Substitutions in a nanobody designed against a SHOCT domain-containing protein

The starting design is a nanobody that sits across a helix and a neighbouring strand of a SHOCT domain-containing protein from Eubacteriales. Nothing here is measured in a lab: the structures are computed, and every effect is judged from the predicted interface.

Target: MELIDALNETYELRRKNFMFKLTGALYRPFRQEYDACVSMFLPSESITFACRMAASFYPAGFASYRYNPSDEVYGTLMVSNARIFFCRYSDKRSFSYEISADDITDVYYDTDPKEAYLRVNGRNIVFVIHDELAVVERLKKAVDELRYAQPEPEAAAPIQTNPADNMDQITEAIKNLKSLLDLGAITQEEFDAKKKQLLGL

Starting nanobody: QVQLQESGGGLVQAGGSLRLSCAASGIIFNIDAMAWYRQTPGKQRERIAIIASSGKAFYVDSVKGRFTISRDDAKNTMYLQMNSLIPEDTAVYYCNLKESRRYRRDDFWGRGTQVTVSS

Predicted starting complex, target first:
């Protein structure tokens, strides 16, 4: 569907309470952000979800499920047939983040009566979304369609795992965790805690 | 406790049809995807069909056009209609729920139901 149609669909899902009357303009991208979003589209890309909403972004391997409102940025979150992506226009420049369909590793979803939390883990980056239940539920459905339209990767060789194979998997996880530490994406304390967890200590 | 229970397997002649059911208990699954896998001895488990909570379904090429996955969220039940069965469809068929509501939780699996297609 067209970006404007996807934005209108999710706008209509918003609760129309007193606060919406005061702040509802924040739920539509202004012209420069809308144009920045359209400029990102590939010729064959079809939008399945779009919403102006808050999101948080973390490096891959970050195990915290803690939602922290101070990490949130407001922008246009989109799902297409190819990726989940986010565009923010601020201070005369745009910023974007994306996870391609092939890079989605996990999806985690939690709800209460009015709100929901969605975490989309990618190979390199994690998206965390906390918003109204109706909007996040629609987002979850779009992400699931994106994710499961892809062929399932072939599994590794048939299971005759021995203890050495399990240690190889743990070693690779620690190497990935070390890479995050070296990039400054996690602290030494976070690295040590996760390393202990991976080793069963 | 979540349990998945398959039913409707059995022996059928080639060209015949079967309908598999997967009943879920201990959970309401209206937001999660559900899938059918099958496995023959000595081979890896293969996802042959998956249905999103939206009702959109995806199939591997070997079953496309012959198999239809569906779900009834009010009954917490998923179905696989298998038509035009061939001996190569002989396998143990597993129900799978793609659980996303808990951190690092493995998917839920049924115990499997045998489907045998005779020539």
């Amino acid at each position: 569907m067209e970006l404007i149609d996807a934005l209108n669909e999710t706008y209509e899902l918003r609760r129309k309470n007193f606060m919406f009357k005061l702040t509802g303009a924040l739920y539509r991208p202004f012209r420069q952000e809308y144009d920045a979003c359209v400029s990102m589209f590939l010729p064959s890309e079809s939008i399945t979800f779009a919403c102006r909403m808050a999101a948080s972004f973390y490096p891959a391997g970050f195990a915290s499920y803690r939602y922290n409102p101070s990490d949130e940025v407001y922008g246009t979150l989109m799902v297409s047939n190819a990726r989940i992506f986010f565009c923010r226009y601020s201070d005369k420049r745009s910023f974007s983040y994306e996870i391609s369909a092939d890079d989605i590793t996990d999806v985690y979803y939690d709800t209460d009566p009015k709100e929901a939390y969605l975490r989309v883990n990618g190979r390199n980056i994690v998206f965390v979304i906390h918003d109204e239940l109706a909007v996040v539920e629609r987002l979850k459905k779009a992400v699931d369609e994106l994710r499961y339209a892809q062929p399932e990767p072939e599994a590794a060789a048939p299971i005759q795992t021995n203890p050495a194979d399990n240690m190889d998997q743990i070693t690779e996880a620690i190497k990935n965790l070390k890479s995050l530490l070296d990039l400054g994406a996690i602290t030494q304390e976070e690295f040590d805690a996760k390393k202990k967890q991976l080793l069963g200590l | 406790q979540v349990q998945l229970q398959e039913s409707g397997g059995g022996l059928v002649q080639a060209g015949g049809s079967l309908r598999l059911s997967c009943a879920a208990s201990g959970i309401i699954f209206n937001i999660d995807a559900m899938a059918w896998y099958r496995q023959t001895p000595g081979k890896q488990r293969e996802r042959i069909a998956i249905i999103a909570s939206s009702g959109k379904a995806f199939y591997v090429d070997s079953v496309k056009g012959r198999f239809t996955i569906s779900r009834d969220d009010a009954k917490n039940t998923m179905y696989l209609q298998m038509n035009s069965l061939i001996p190569e469809d002989t396998a143990v068929y597993y129900c799978n729920l793609k659980e996303s509501r808990r951190y690092r939780r493995d998917d839920f699996w049924g115990r499997g139901t045998q489907v045998t297609v005779s020539s």

Numbering runs sequentially along each chain, with no antibody scheme. The nanobody's Ala33, Ile50, Phe58 and Lys98 gather around target Tyr148 on the helix, while its framework residues Tyr37 and Arg47 hold the loop that follows, around target Glu152. CDR1 lies against target Lys140, and CDR3 runs beside the strand carrying target Tyr108 and Tyr109.

The first candidate, F58Y, is predicted to weaken binding. Phe58 in CDR2 rests on target Tyr148 and Ala149, and with tyrosine there the model cannot place the nanobody confidently. The added hydroxyl may be awkward to accommodate, though no reliable structure shows why.

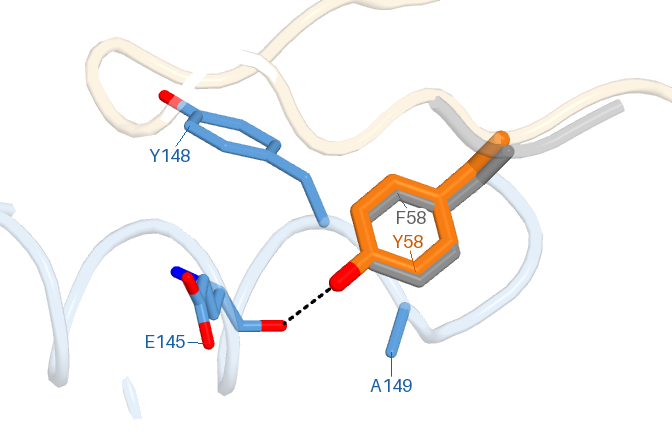
F58Y beside target Glu145, Tyr148 and Ala149, with the old side chain gray, the new one orange and target residues blue. These views use one predicted model apiece and draw its polar contacts as dashes; the text counts only contacts that most of the models share.

With I50M+R102L+Y103E, computed binding goes down sharply. Ile50 in CDR2 lies on target Tyr148. In CDR3, Tyr103 leans on target Tyr65 and Tyr108, and Arg102 only grazes Tyr108. No dependable pose remains. Trading a branched side chain for a flexible one could cost packing, as could trading a ring for an acid, but the effects cannot be separated.

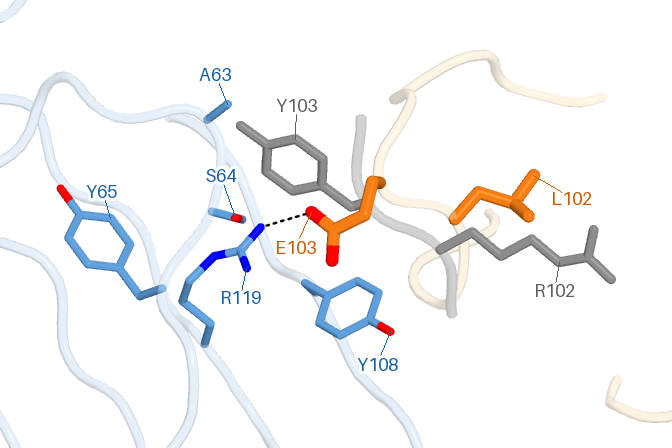
Y103E and R102L near target Tyr65, Tyr108 and Arg119.

I31L+S54V+S100F is predicted to bind much worse. Ile31 in CDR1 nestles among target Tyr109, Glu137, Lys140 and Lys141, while the binder's Ser54 and Ser100 hydrogen bond to target Glu145 and Lys140, respectively. Valine and phenylalanine cannot make those side-chain bonds, which may be why the placement becomes uncertain.

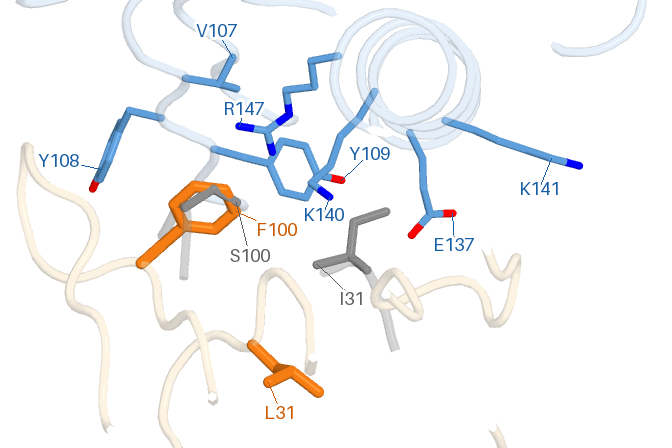
S100F and I31L with target Tyr108, Tyr109 and Lys140.

F58H+S100T+R101P is predicted to impair binding severely. Besides changing the ring on target Tyr148, it alters the CDR3 stretch where Ser100 pairs backbone to backbone with target Tyr109, a residue Arg101 hardly reaches. There is no convincing pose. Proline lacks a backbone NH and restricts the chain, so it is a plausible, unproven culprit.

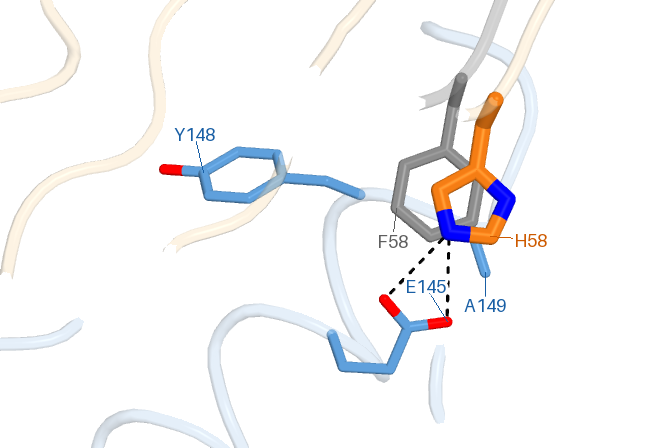
F58H next to target Glu145, Tyr148 and Ala149.

For F58L alone, computed binding falls a long way. Leucine keeps the hydrophobic character but gives up the flat ring against target Tyr148 and Ala149, and the model no longer settles on a complex. Taken with F58Y, this suggests that the starting pose is sensitive to the shape of this side chain.

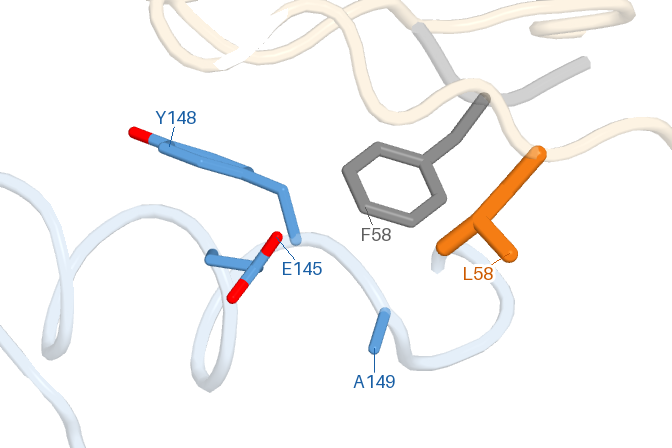
F58L with target Glu145, Tyr148 and Ala149.

I31L+D32N+A33P, all in CDR1, is predicted to bind worse. It reshapes the side chain beside target Tyr109, removes the charge behind Asp32's salt bridge to target Lys140, and replaces Ala33 against target Tyr148. The resulting pose is too uncertain to show which change matters.

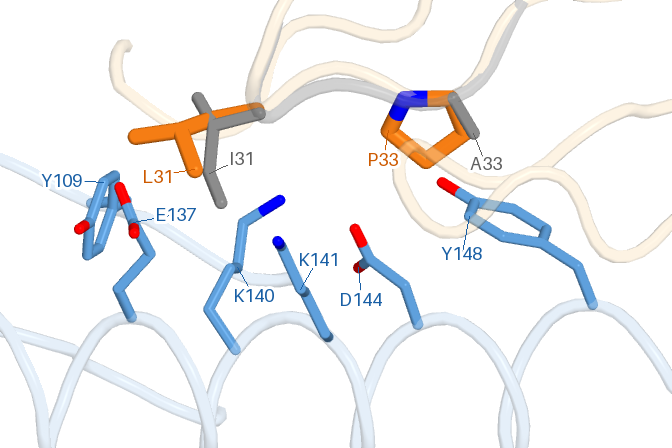
I31L and A33P, laid onto the earlier pose, near target Tyr109, Lys140 and Tyr148.

K98V+Y103V+R104F in CDR3 is predicted to weaken binding greatly. Lys98 lies along target Tyr148 and forms a salt bridge with target Glu152, and valine has neither the reach nor the charge for that. Tyr103 also gives up its ring, while Arg104 has little contact to lose. No trustworthy placement emerges.

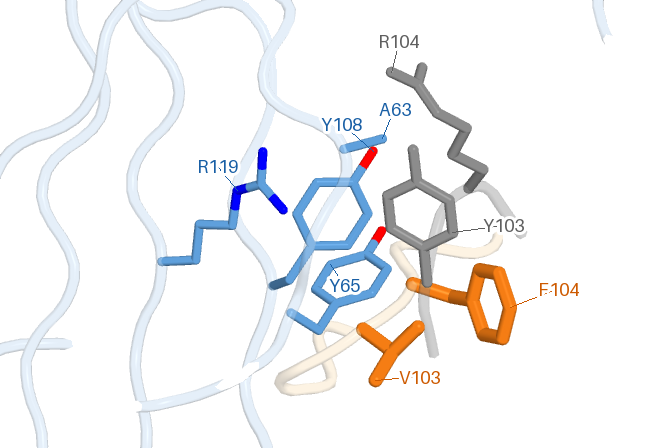
Y103V and R104F, laid onto the earlier pose, near target Tyr65 and Tyr108.

Computed binding drops steeply with I31N+A33V+F58W+K98M, which has no reliable pose either. Three of the four binder positions touch target Tyr148, so extra bulk at 33 and 58 might crowd that ring. The candidate also makes position 31 polar and removes the charge facing target Glu152.

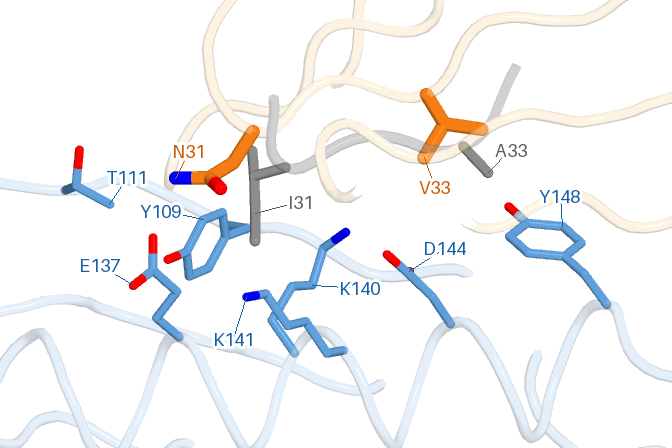
I31N and A33V with target Tyr109, Lys140, Asp144 and Tyr148.

F58R+S100T+R102Q+R104H is predicted to bind far worse, and the model cannot dock it with confidence. Arg102 and Arg104 only brush target Tyr108, so suspicion falls more on losing the Phe58 ring or adding a branch at Ser100, close to the target strand.

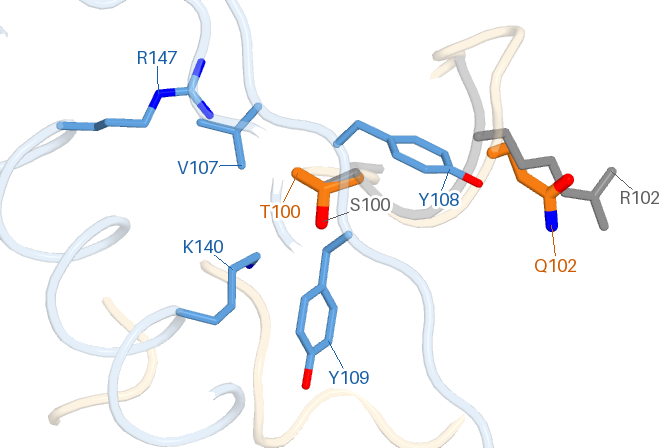
S100T and R102Q near target Tyr108, Tyr109 and Lys140.

A52L is predicted to strengthen binding by a large margin, and it becomes the current lead. Ala52 in CDR2 scarcely reaches target Glu145, whereas leucine packs against target Asp144, Glu145 and Tyr148. It appears to fill spare room on the helix, where even acidic residues offer carbon atoms to pack on.

The pose shifts as well. The binder's Asn30 now lies against target Tyr109 and hydrogen bonds to its backbone. The predicted gain comes despite Ile31 leaving target Glu137 and Lys141, Ala33 leaving target Tyr148, and Asp32 approaching the like charge of target Asp144.

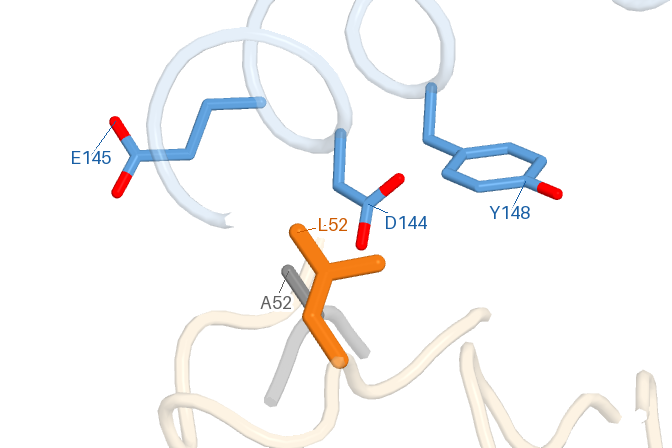
A52L with target Asp144, Glu145 and Tyr148.

Y103F, made on the current lead, is predicted to impair binding. In this pose both rings merely skim target Tyr108 and Arg119 and a few neighbours, so the local contacts explain little. The visible loss is elsewhere in CDR3, where Arg105 stops packing on target Asp106.

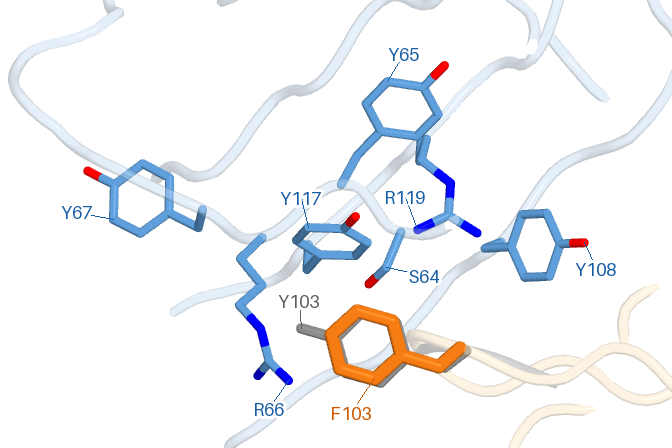
Y103F near target Tyr65, Tyr108, Tyr117 and Arg119.

With F58H+R101N+R105E, computed binding goes up, and all three substitutions are carried forward. Arg105 in the binder forms a salt bridge with target Asp106 but sits near the positive target Arg147. Glutamate bridges to Arg147 instead and still packs on Asp106. His58 gives up the phenylalanine's packing on target Tyr148, keeps Ala149 and hydrogen bonds to target Glu145. Asn101 pairs its backbone with target Tyr109, which Arg101 only grazed.

The pose moves again, returning Ala33 to target Tyr148 and giving Arg47 a salt bridge to target Glu152. No single substitution can take the credit, but F58H's appearance here shows how little its earlier combination says about it individually.

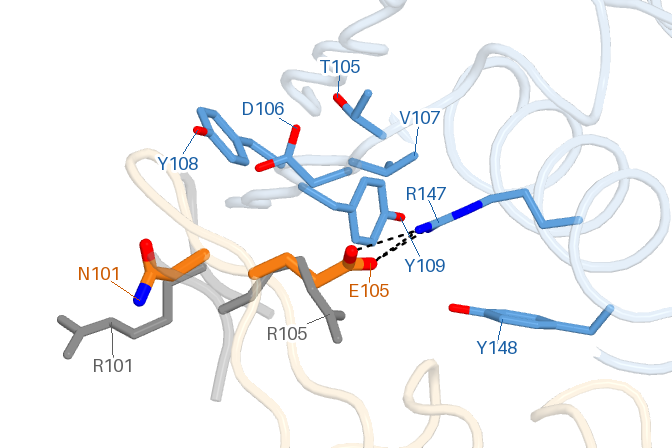
R105E and R101N with target Asp106, Tyr109 and Arg147.

L52W+S54A+Y103P+R104I is predicted to bind much worse than the current lead, with no credible pose. Tryptophan may be too large for the space Leu52 fills on the target helix, and proline both removes Tyr103's contact with target Tyr65 and constrains CDR3. Ser54 and Arg104 make only glancing contacts beforehand.

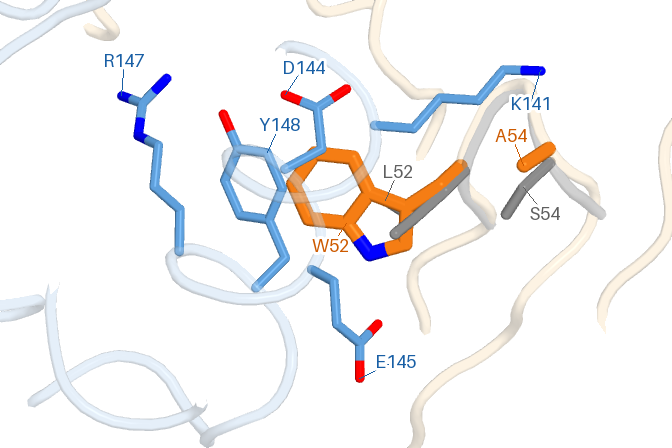
L52W and S54A, laid onto the earlier pose, near target Asp144, Glu145 and Tyr148.

L52V+H58F+N101G+Y103F leaves computed binding about the same, so the lead stays. Val52 touches the same three helix residues as leucine, and Gly101 keeps the backbone bond to target Tyr109. Phe58 trades the bond to target Glu145 for packing on Tyr148, and Phe103 slips off target Tyr65. The binder's Ser53 and Ser54 gain hydrogen bonds to target Asp144 and Glu145, while Arg47 loses its salt bridge. These gains and losses may simply cancel.

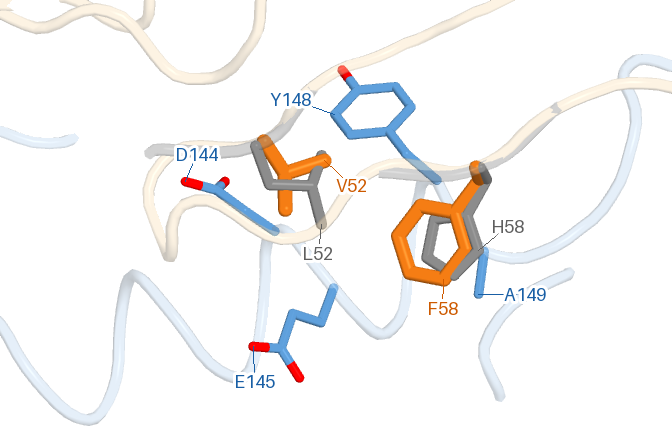
L52V and H58F with target Asp144, Glu145, Tyr148 and Ala149, the old binder laid onto the new pose.

F29N+A33P+Y103F+D107N is predicted to improve binding and takes over as the current lead. Pro33 keeps alanine's contact with target Tyr148 and adds target Asp144, and its ring may also steady CDR1. Binder positions 29 and 107 have no lasting target contact before or after, and Phe103 leaves target Tyr65 to brush Tyr108. Proline offers the most visible explanation, but it is not isolated here, and it also belongs to an earlier combination predicted to bind worse.

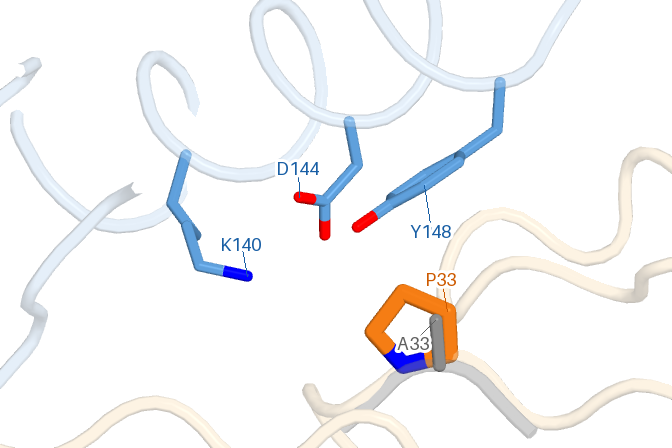
A33P with target Lys140, Asp144 and Tyr148.

N101R makes no real difference to predicted binding and is not kept. Arginine makes the same backbone bond to target Tyr109 as asparagine, and the binder's Lys56 picks up a contact with target Glu145. Since glycine also preserves that bond, the main chain seems to matter more than the side chain here.

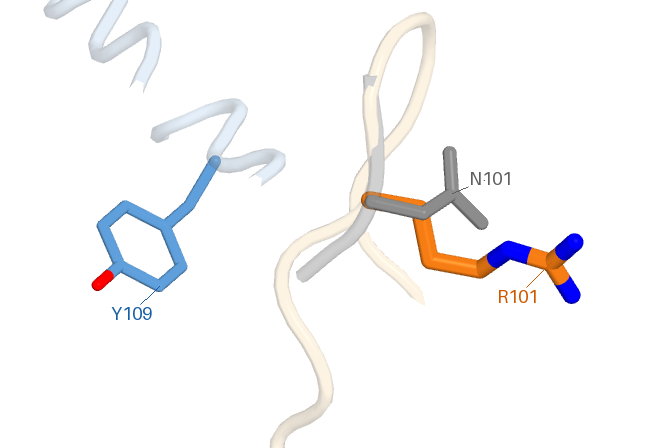
N101R beside target Tyr109.

The best design overall is F29N+A33P+A52L+F58H+R101N+Y103F+R105E+D107N. It has a confidently modelled interface and is predicted to bind far better than the start.

Final nanobody: QVQLQESGGGLVQAGGSLRLSCAASGIINNIDPMAWYRQTPGKQRERIAIILSSGKAHYVDSVKGRFTISRDDAKNTMYLQMNSLIPEDTAVYYCNLKESNRFREDNFWGRGTQVTVSS

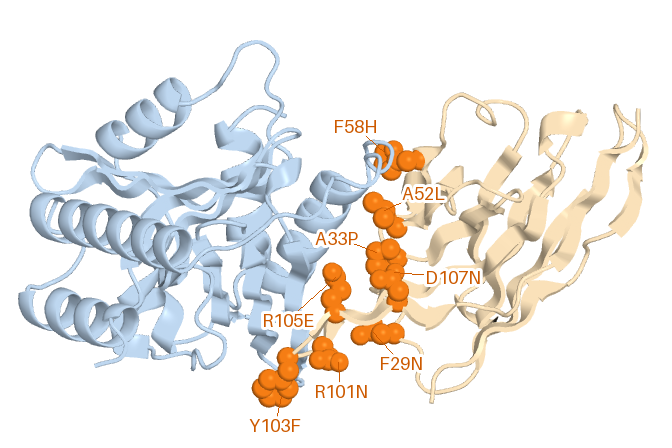
The whole final complex, with the target pale blue, the binder pale orange and the side chains that differ from the start as orange spheres.

The predictions favor a binder that packs closely around target Tyr148 and the adjoining Asp144 and Glu145. The clearest lesson is a medium aliphatic side chain at binder position 52: leucine gives the only isolated gain, and valine is tolerated in combination. Pro33, Ile50 and Lys98 complete that packing, and position 58 suits phenylalanine or, in the later pose, histidine bonded to target Glu145. On either side, Ile31 covers target Tyr109 and Lys140, and Tyr37 and Arg47 supply hydrogen bonds to the loop around target Glu152.

Along the target strand, the favored CDR3 has a small Ser100 bonded to the backbone of target Val107, a free backbone at 101 to pair with target Tyr109, Arg102 against target Asp110 and Tyr117, and an acid at 105 facing target Arg147. The predictions argue against tyrosine or leucine at 58, at least in the starting pose. Tryptophan at 52, proline at 101 and replacements of Ile31, Lys98 or Ser100 also warrant caution, though they appear only in combinations. Phenylalanine at 103 is predicted to impair binding alone yet survives in the best design, so it needs judging in context.